Designing an antibody against a streptococcal thioesterase domain

This site on a thioesterase domain-containing protein from Streptococcus poses a problem of mixed chemistry: acidic, basic and greasy side chains lie close together on strands and loops, and an antibody Fv must accommodate them all. Every complex here is a computer model, and every binding outcome is a prediction drawn from it.

Target: MTTEVTESALNYYGNAHGGYLFTLCDQMAGIMARSTGVDAVTLQANVNYLKAGHLGDRLTIEGTFLHKGRKAQLIEVTARNQDGLLLTKVSVTMFVTS

Starting Fv: VH: QVQLTESGPGLVAPSQSLSITCTVSGFSLTTYQLHWVRQPPGKGLEWLVVILGDGKKFYNSALKSRLSISKDNSKSQVFLKMNSLQTDDTAMYYCARERAMEYWGQGTTLTVSS VL: DIELTQSPATLSVTPGDSVSLSCRASQSVGSDLHWYQQKSHESPRLLIKYADELESGIPSRFSGSGSGTDFTLSINSVETEDFGMYFCQQSYGNSFTFGGGTKLEIK

Predicted complex (target, then binder):
């Protein structure tokens, strides 16, 4: 998934808001869980904000399954800018509801 | 292949206006942001202005009253205008791509002389 | 505006020496600090991006370090082609700034 940082995504200091980066990563985890044919909700997430994002950055959001269980899926999601710089890393536990 | 090429008038008189063009190839101006940077002879680099892919603009605060930037995405051109030129505006003018400026043009020389 | 102060202004060395160039920001720029080389009559060339990431095609004798306000460009075993000007540049936010430069010259 790719997206661009717009003005509505900025914090007070003019950088991409942490919540914005987290939302993109959580959305990716949800998309990945549903791609396995299930309904799922986020049970838990751990987020690390490593580097600042900026207005006009082109973000690449990528997810990797660490575990695909019957009731729980563990997904690692990264957000990188156009230069490959790692901005945010999220570990998401999805709870299967279907 | 990414290329940037500046073009301009070379010589202008004081109090006149500068108009210079950066022509790009190998990438889209709707995606990549473009900067203008100048360098007076024997001196350091001075950032002037940036235009983002969506057209939003940010200016060097000391020069913003004299600077204007625009672009034509379909022609792959970015335009810099500077009003009220003085002799200390004599410099090499470069365009450069992105926040970490990985690609630069060869520059175009502006001489402001009476 | 974020000011970048480079030191020393001039550094005279013999080929084979190892050197360090300093860039200090007036306020934190995180890791949004880049290094450029400029040789006589040439455009600047990006060496290091985001404080410590070597740009593709740049020799491994160049390295960068630092975060926040203090940054260093290091050259292990300077070669004759390395002489010239070195500039740091910050990209924190949308007001960009260059340092005044350090001239690396032959002793």
């Amino acid at each position: 998934m790719t997206t661009e940082v717009t003005e509505s995504a900025l914090n007070y200091y003019g950088n991409a808001h942490g919540g914005y980066l987290f939302t993109l990563c959580d959305q990716m985890a949800g998309i990945m869980a549903r791609s396995t044919g299930v309904d799922a909700v986020t049970l838990q997430a751990n987020v690390n904000y490593l580097k600042a994002g900026h207005l006009g950055d082109r973000l690449t959001i990528e997810g990797t399954f660490l575990h695909k269980g019957r009731k729980a899926q563990l997904i690692e999601v990264t957000a990188r800018n156009q230069d490959g710089l790692l901005l945010t890393k999220v570990s998401v536990t999805m709870f299967v509801t279907s | 292949q990414v290329q940037l090429t500046e073009s301009g008038p070379g010589l202008v008189a004081p109090s006149q206006s500068l108009s210079i063009t950066c022509t790009v190839s190998g990438f889209s101006l709707t995606t990549y942001q473009l900067h203008w940077v100048r360098q007076p002879p024997g001196k350091g680099l001075e950032w002037l202005v940036v235009i983002l892919g969506d057209g939003k603009k940010f200016y060097n605060s000391a020069l913003k009253s004299r600077l204007s930037i625009s672009k034509d995405n379909s022609k792959s051109q970015v335009f810099l205008k500077m009003n009220s030129l003085q002799t200390d505006d004599t410099a090499m003018y470069y365009c450069a791509r992105e926040r970490a400026m990985e690609y630069w043009g060869q520059g175009t020389t502006l001489t402001v002389s009476s | 505006d974020i000011e970048l102060t480079q030191s020393p202004a001039t550094l005279s060395v013999t080929p084979g020496d190892s050197v360090s160039l300093s860039c200090r920001a007036s306020q934190s720029v995180g890791s949004d600090l880049h290094w450029y080389q400029q040789k006589s009559h040439e455009s600047p060339r990006l060496l290091i991006k985001y404080a410590d990431e070597l740009e593709s095609g740049i020799p491994s004798r160049f390295s960068g370090s630092g975060s926040g306000t203090d940054f260093t460009l290091s050259i292990n075993s300077v070669e004759t082609e390395d002489f010239g000007m070195y500039f740091c540049q910050q990209s924190y936010g949308n007001s960009f700034t260059f340092g005044g430069g350090t001239k690396l010259e032959i002793k």

Numbering runs sequentially along each chain. Binder residues are marked heavy or light, and all others belong to the target. Each variant is compared with the incumbent, the best design so far.

1. Q: What does heavy T31E do in CDR-H1? A: It is predicted to impair binding. Heavy Thr31 rests against Arg58 and hydrogen-bonds to it through its backbone. Glutamate might seem a natural partner for arginine, but the variant has no reliable pose, leaving the cause unclear.

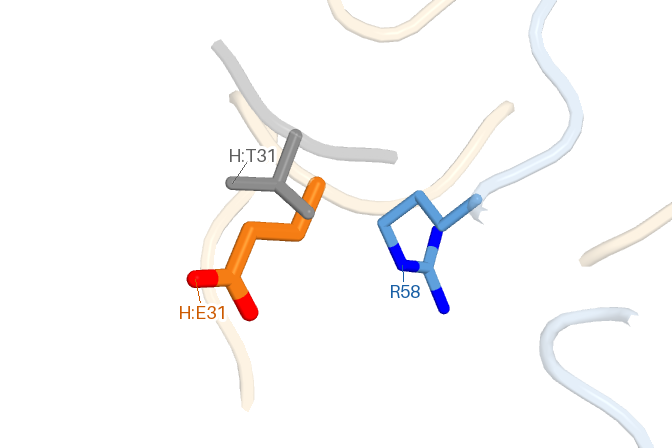
Heavy T31E near Arg58, with the old side chain gray, the new one orange and target residues blue. Only one of the repeated predictions is pictured each time, with dashes for its possible hydrogen bonds; the text goes by what most predictions agree on, which may be fewer bonds.

2. Q: How does heavy T31D + R99K fare? A: The pair is predicted to impair binding. It replaces both the threonine beside Arg58 and heavy Arg99, which lies against His54 from CDR-H3. No dependable pose emerges, and neither substitution can be blamed alone.

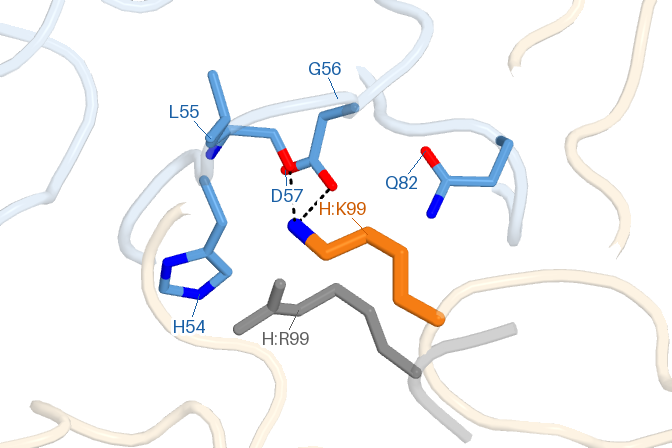
Heavy R99K with His54, Asp57 and Gln82.

3. Q: What about heavy T31S + light D32N? A: Although conservative, these are predicted to impair binding. Serine drops threonine's methyl, while asparagine removes the charge of light Asp32, a CDR-L1 hydrogen-bond partner of His54. The pose is too uncertain to separate their effects.

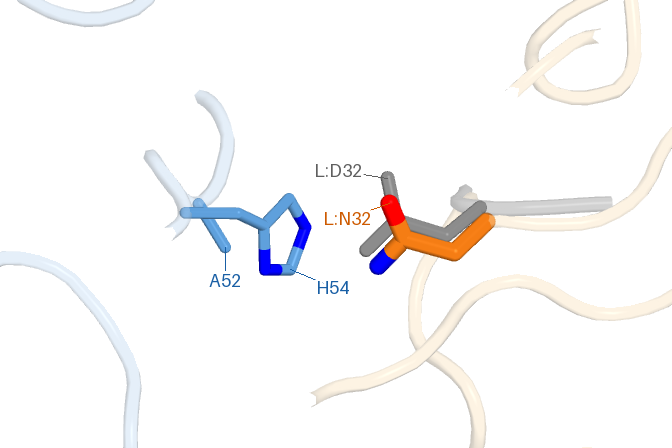
Light D32N near Ala52 and His54, with the variant laid onto the earlier design's pose.

4. Q: What follows from light S31A in CDR-L1? A: Predicted binding is essentially unchanged, so the incumbent stays. Alanine gives up serine's hydrogen bond to Lys51 but still nestles against it, suggesting that the bond contributes little.

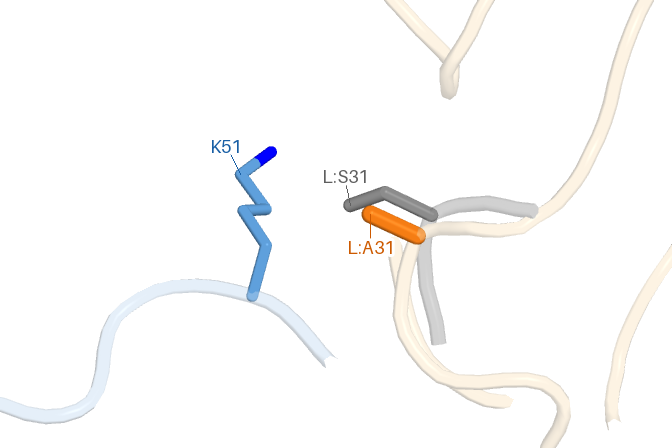
Light S31A beside Lys51.

5. Q: How does light K49E + Y50R compare? A: The model predicts impaired binding. In the framework, light Lys49 only grazes Asp83, but light Tyr50 of CDR-L2 hydrogen-bonds to Asn81 and Asp83 and covers Asp83 and Leu85. Losing that ring or placing an acid near Asp83 could be responsible; the variant yields no trustworthy pose.

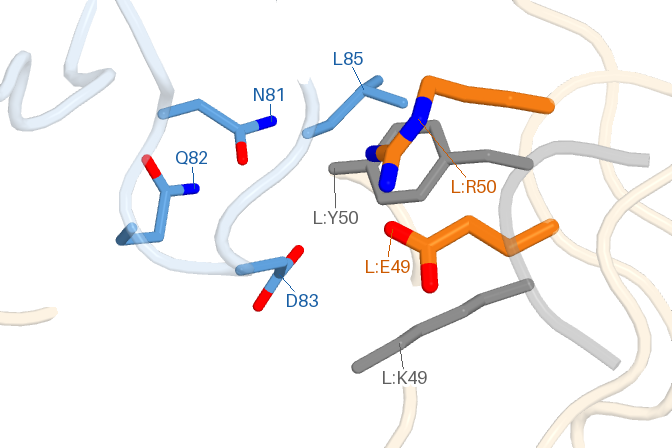
Light K49E + Y50R with Asn81, Asp83 and Leu85.

6. Q: What happens with light E53M in CDR-L2? A: It is predicted to improve binding and becomes the incumbent. Glutamate scarcely reaches Leu85, whereas methionine settles against it, and light Lys49 gains a salt bridge to Asp83. A flexible nonpolar chain probably suits the leucine better than a charge does.

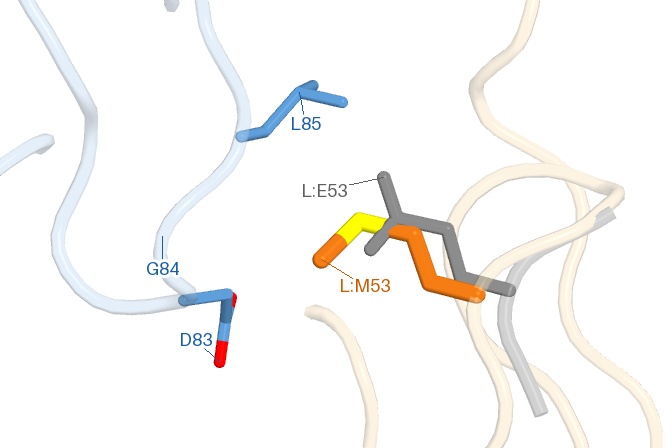
Light E53M with Asp83, Gly84 and Leu85.

7. Q: And light M53K at the same position? A: Lysine is predicted to impair binding. Like the original glutamate, it only brushes Leu85. With either charge doing worse than methionine, nonpolar contact appears to be what counts.

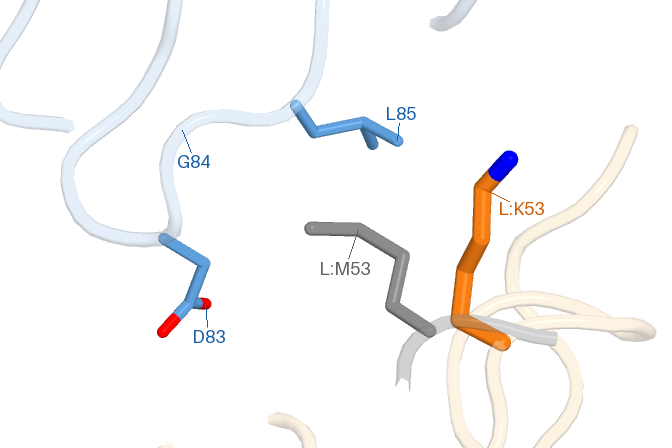
Light M53K with Asp83, Gly84 and Leu85.

8. Q: What comes of heavy D54F + light Y92D? A: Together they are predicted to improve binding, and both carry forward. In CDR-H2, heavy Asp54 sits near the like-charged Glu4; phenylalanine instead lies against Glu4 and Leu55, though heavy Lys56 loses its packing on Glu7. In CDR-L3, light Tyr92 by now just skims Asn15 and His54, and aspartate skims only His54. Trading repulsion for packing is a plausible explanation, but neither substitution is tested alone.

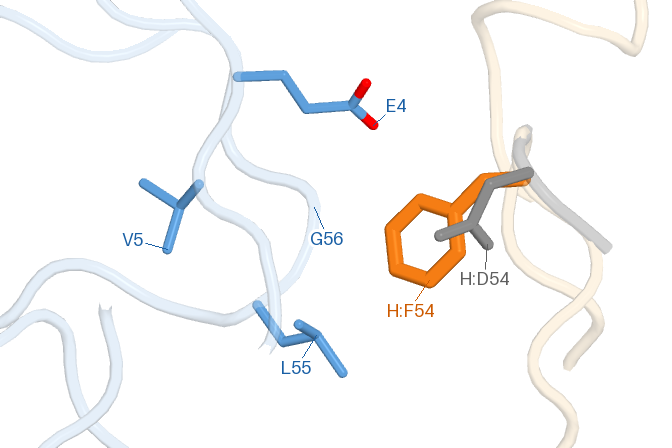
Heavy D54F with Glu4, Leu55 and Gly56.

9. Q: How does heavy E98Y fare in CDR-H3? A: The prediction is improved binding, making this the incumbent. Glutamate's salt bridge to Arg58 gives way to a tyrosine that hydrogen-bonds to Asp57 and the Gln82 backbone while pressing against Gln82 and Asp83. Heavy Thr31 shifts its backbone bond, and heavy Tyr32 its packing, from Arg58 to Gln82. Heavy Phe54 reaches Gly56, and heavy Glu102 no longer crowds Asp83. This network apparently outweighs the lost ion pair.

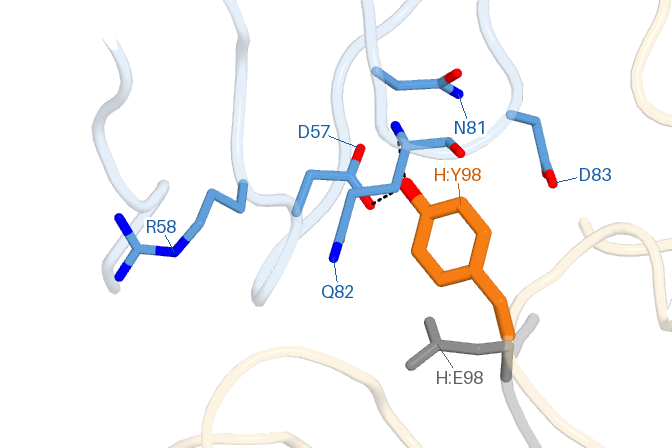
Heavy E98Y with Asp57, Arg58, Gln82 and Asp83.

10. Q: What does light D32V do? A: It is predicted to impair binding severely. Valine cannot keep aspartate's hydrogen bond to His54, and light Ser31 stops packing against Lys51. New links from light Asp92 to His54 and heavy Arg99 to Asp57 do not compensate, suggesting that the aspartate helps seat this loop.

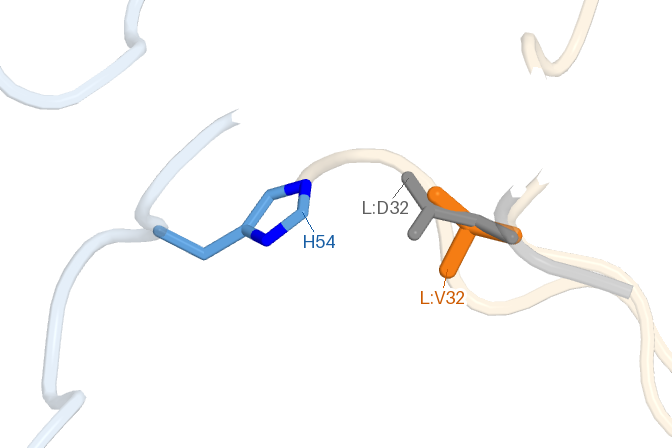
Light D32V beside His54.

11. Q: What is the effect of heavy Y98Q? A: Glutamine is predicted to impair binding. It makes only glancing contact with Gln82, and tyrosine's hydrogen bonds disappear. Heavy Thr31 and heavy Tyr32 let go of Gln82, while heavy Glu102 again approaches Asp83. Polarity alone seems insufficient without the ring's reach and bulk.

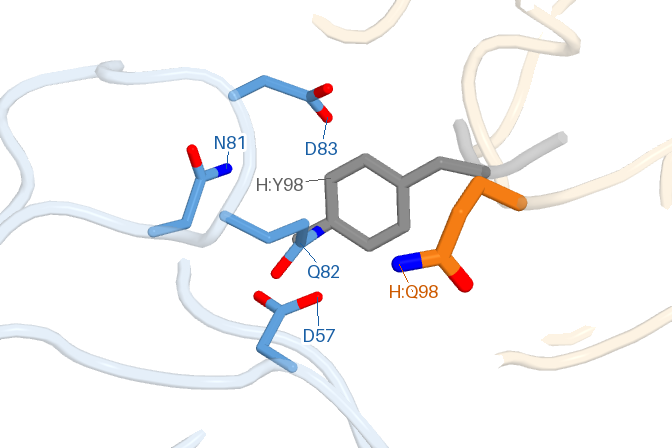
Heavy Y98Q with Asp57, Gln82 and Asp83.

12. Q: How does heavy L29D in CDR-H1 compare? A: Impaired binding is predicted. Leucine has no lasting target contact, whereas aspartate forms a salt bridge to Arg58, and the CDR-H2 backbone gains bonds to Glu4. However, heavy Tyr98 loses its bond to Asp57, heavy Thr31 its bond to Gln82, and heavy Phe54 its contact with Gly56. The binder seems to shift into a less favorable seat.

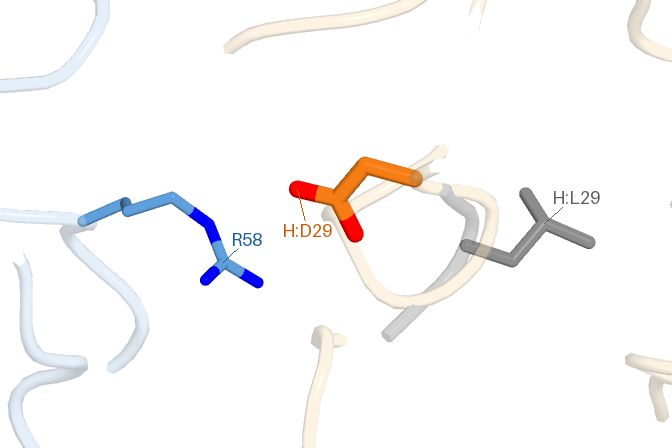
Heavy L29D near Arg58, with the old binder laid onto the new pose.

13. Q: What happens with heavy T31L? A: Predicted binding stays about level, and threonine is retained. Leucine keeps both the packing against Arg58 and the backbone bond to Gln82. A main-chain bond needs no side-chain hydroxyl, which may explain the tolerance.

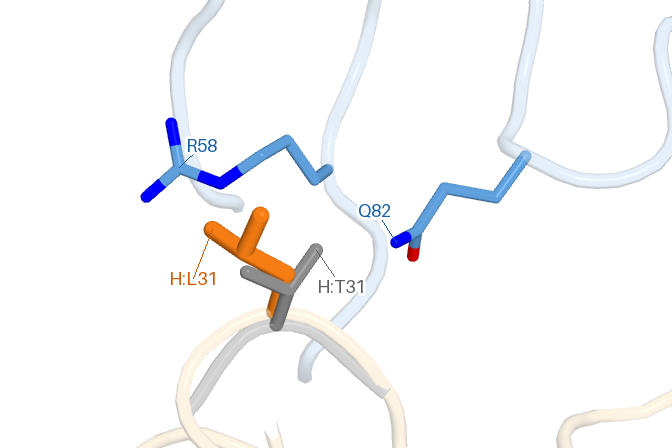
Heavy T31L with Arg58 and Gln82.

14. Q: What about light K49R in the framework? A: This is predicted to impair binding. Lysine at this stage hydrogen-bonds to the Asp83 backbone. Arginine forms a salt bridge with Asp83 instead, and heavy Ala100 loses its backbone bond to that residue. The bulkier group may disturb the local fit.

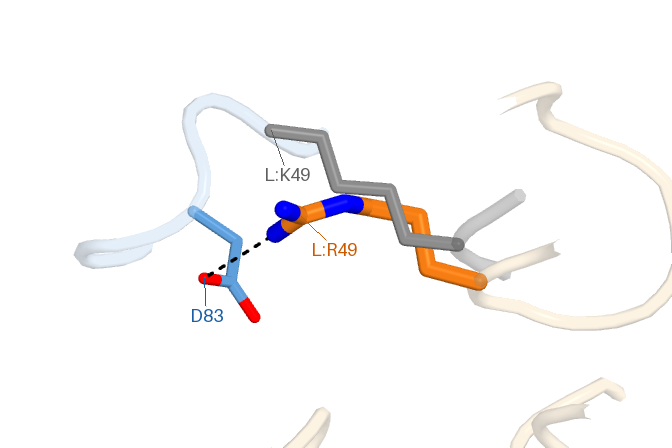
Light K49R beside Asp83.

15. Q: What follows from heavy E102D in CDR-H3? A: It is predicted to impair binding sharply. Glutamate makes no persistent contact, but aspartate ends up near the like-charged Asp83. The bond from heavy Ala100 to Asp83 disappears, as does heavy Phe54's contact with Gly56. Repulsion and a shifted loop may both contribute.

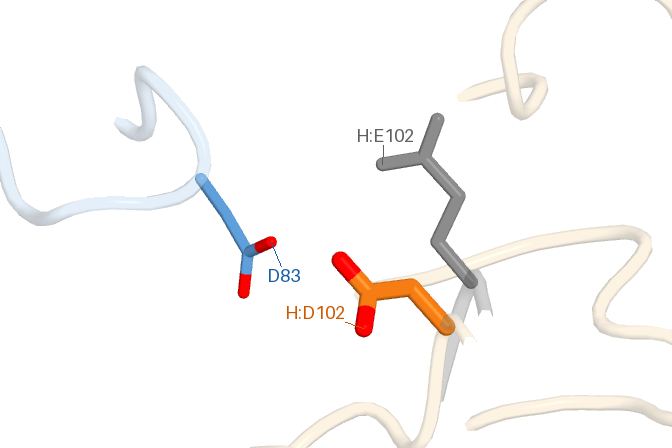
Heavy E102D near Asp83.

16. Q: How does light Y50D fare? A: The model predicts greatly impaired binding, with no convincing pose. The ring that contacts Asn81, Asp83 and Leu85 is replaced by a short acid, which probably can neither cover the leucine nor sit comfortably beside Asp83.

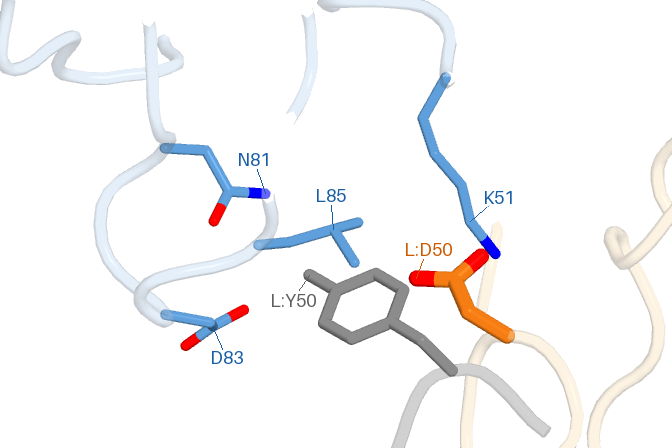
Light Y50D with Lys51, Asn81, Asp83 and Leu85.

17. Q: What comes of heavy L29D + Y32D? A: The combination is predicted to impair binding. Heavy Asp29 makes no stable contact this time. Heavy Asp32 trades tyrosine's packing on Gln82 for a salt bridge to Arg58, but also lies near Glu4. Although heavy Gln33 picks up Gly56 and Gln82, the contacts lost with heavy L29D alone vanish again, suggesting a similar shift.

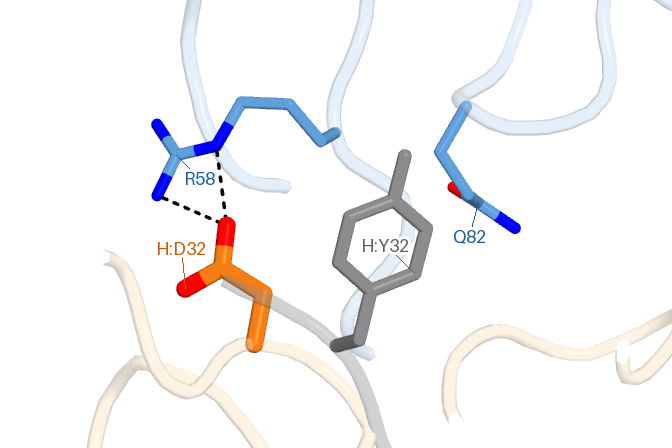
Heavy Y32D with Arg58 and Gln82.

18. Q: What does heavy Y32D + light D32V do? A: These substitutions are predicted to impair binding. Heavy Asp32 again leaves Gln82 for Arg58, and light Val32 hardly meets His54. The CDR-H2 backbone gains bonds to Glu4, but those from heavy Tyr98 to Asp57 and heavy Thr31 to Gln82 break. The setback is smaller than with light D32V alone, for reasons the contacts do not settle.

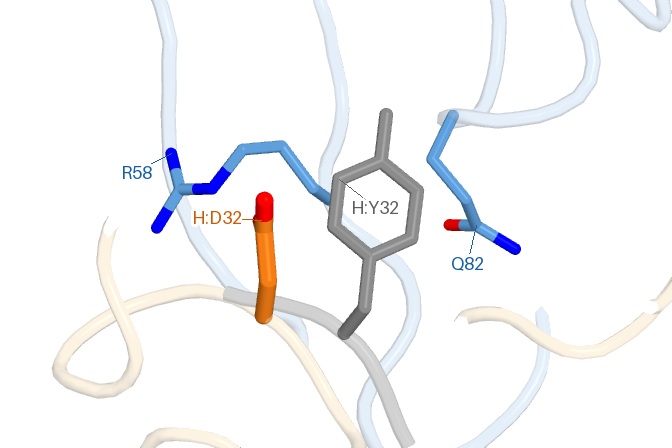
Heavy Y32D beside Arg58 and Gln82.

The best design is variant 9, carrying heavy D54F + E98Y and light E53M + Y92D. It is predicted to bind far better than the starting Fv, and its modelled interface is moderately confident.

Final Fv: VH: QVQLTESGPGLVAPSQSLSITCTVSGFSLTTYQLHWVRQPPGKGLEWLVVILGFGKKFYNSALKSRLSISKDNSKSQVFLKMNSLQTDDTAMYYCARYRAMEYWGQGTTLTVSS VL: DIELTQSPATLSVTPGDSVSLSCRASQSVGSDLHWYQQKSHESPRLLIKYADMLESGIPSRFSGSGSGTDFTLSINSVETEDFGMYFCQQSDGNSFTFGGGTKLEIK

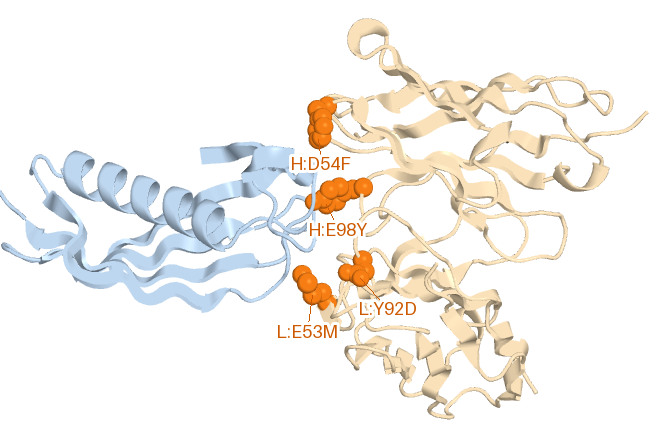
The final complex, with the target pale blue, the binder pale orange and side chains that differ from the start as orange spheres.

For this target, the predictions favor tyrosines around the Asn81 to Leu85 loop: heavy Tyr98 spanning Asp57, Gln82 and Asp83, light Tyr50 covering the Asp83 and Leu85 side, and heavy Tyr32 against Gln82. Light Lys49 and the heavy Ala100 backbone complete that hold. Leu55 suits nonpolar neighbors, namely heavy Leu52, Phe54 and Phe58. Methionine is preferred at light 53, although its Leu85 contact is not a steady feature of the final model. His54 is best met by light Asp32, with heavy Arg99 alongside, while heavy Lys56 pairs with Glu7. Light 31 tolerates alanine, and heavy 31 leucine.

The predictions disfavor charges at light 53, acids brought close to Asp83 or Glu4, and even the conservative light K49R and heavy E102D. They also discourage adding acids to CDR-H1: wherever one pairs with Arg58, contacts with Asp57 and Gln82 are lost and predicted binding suffers.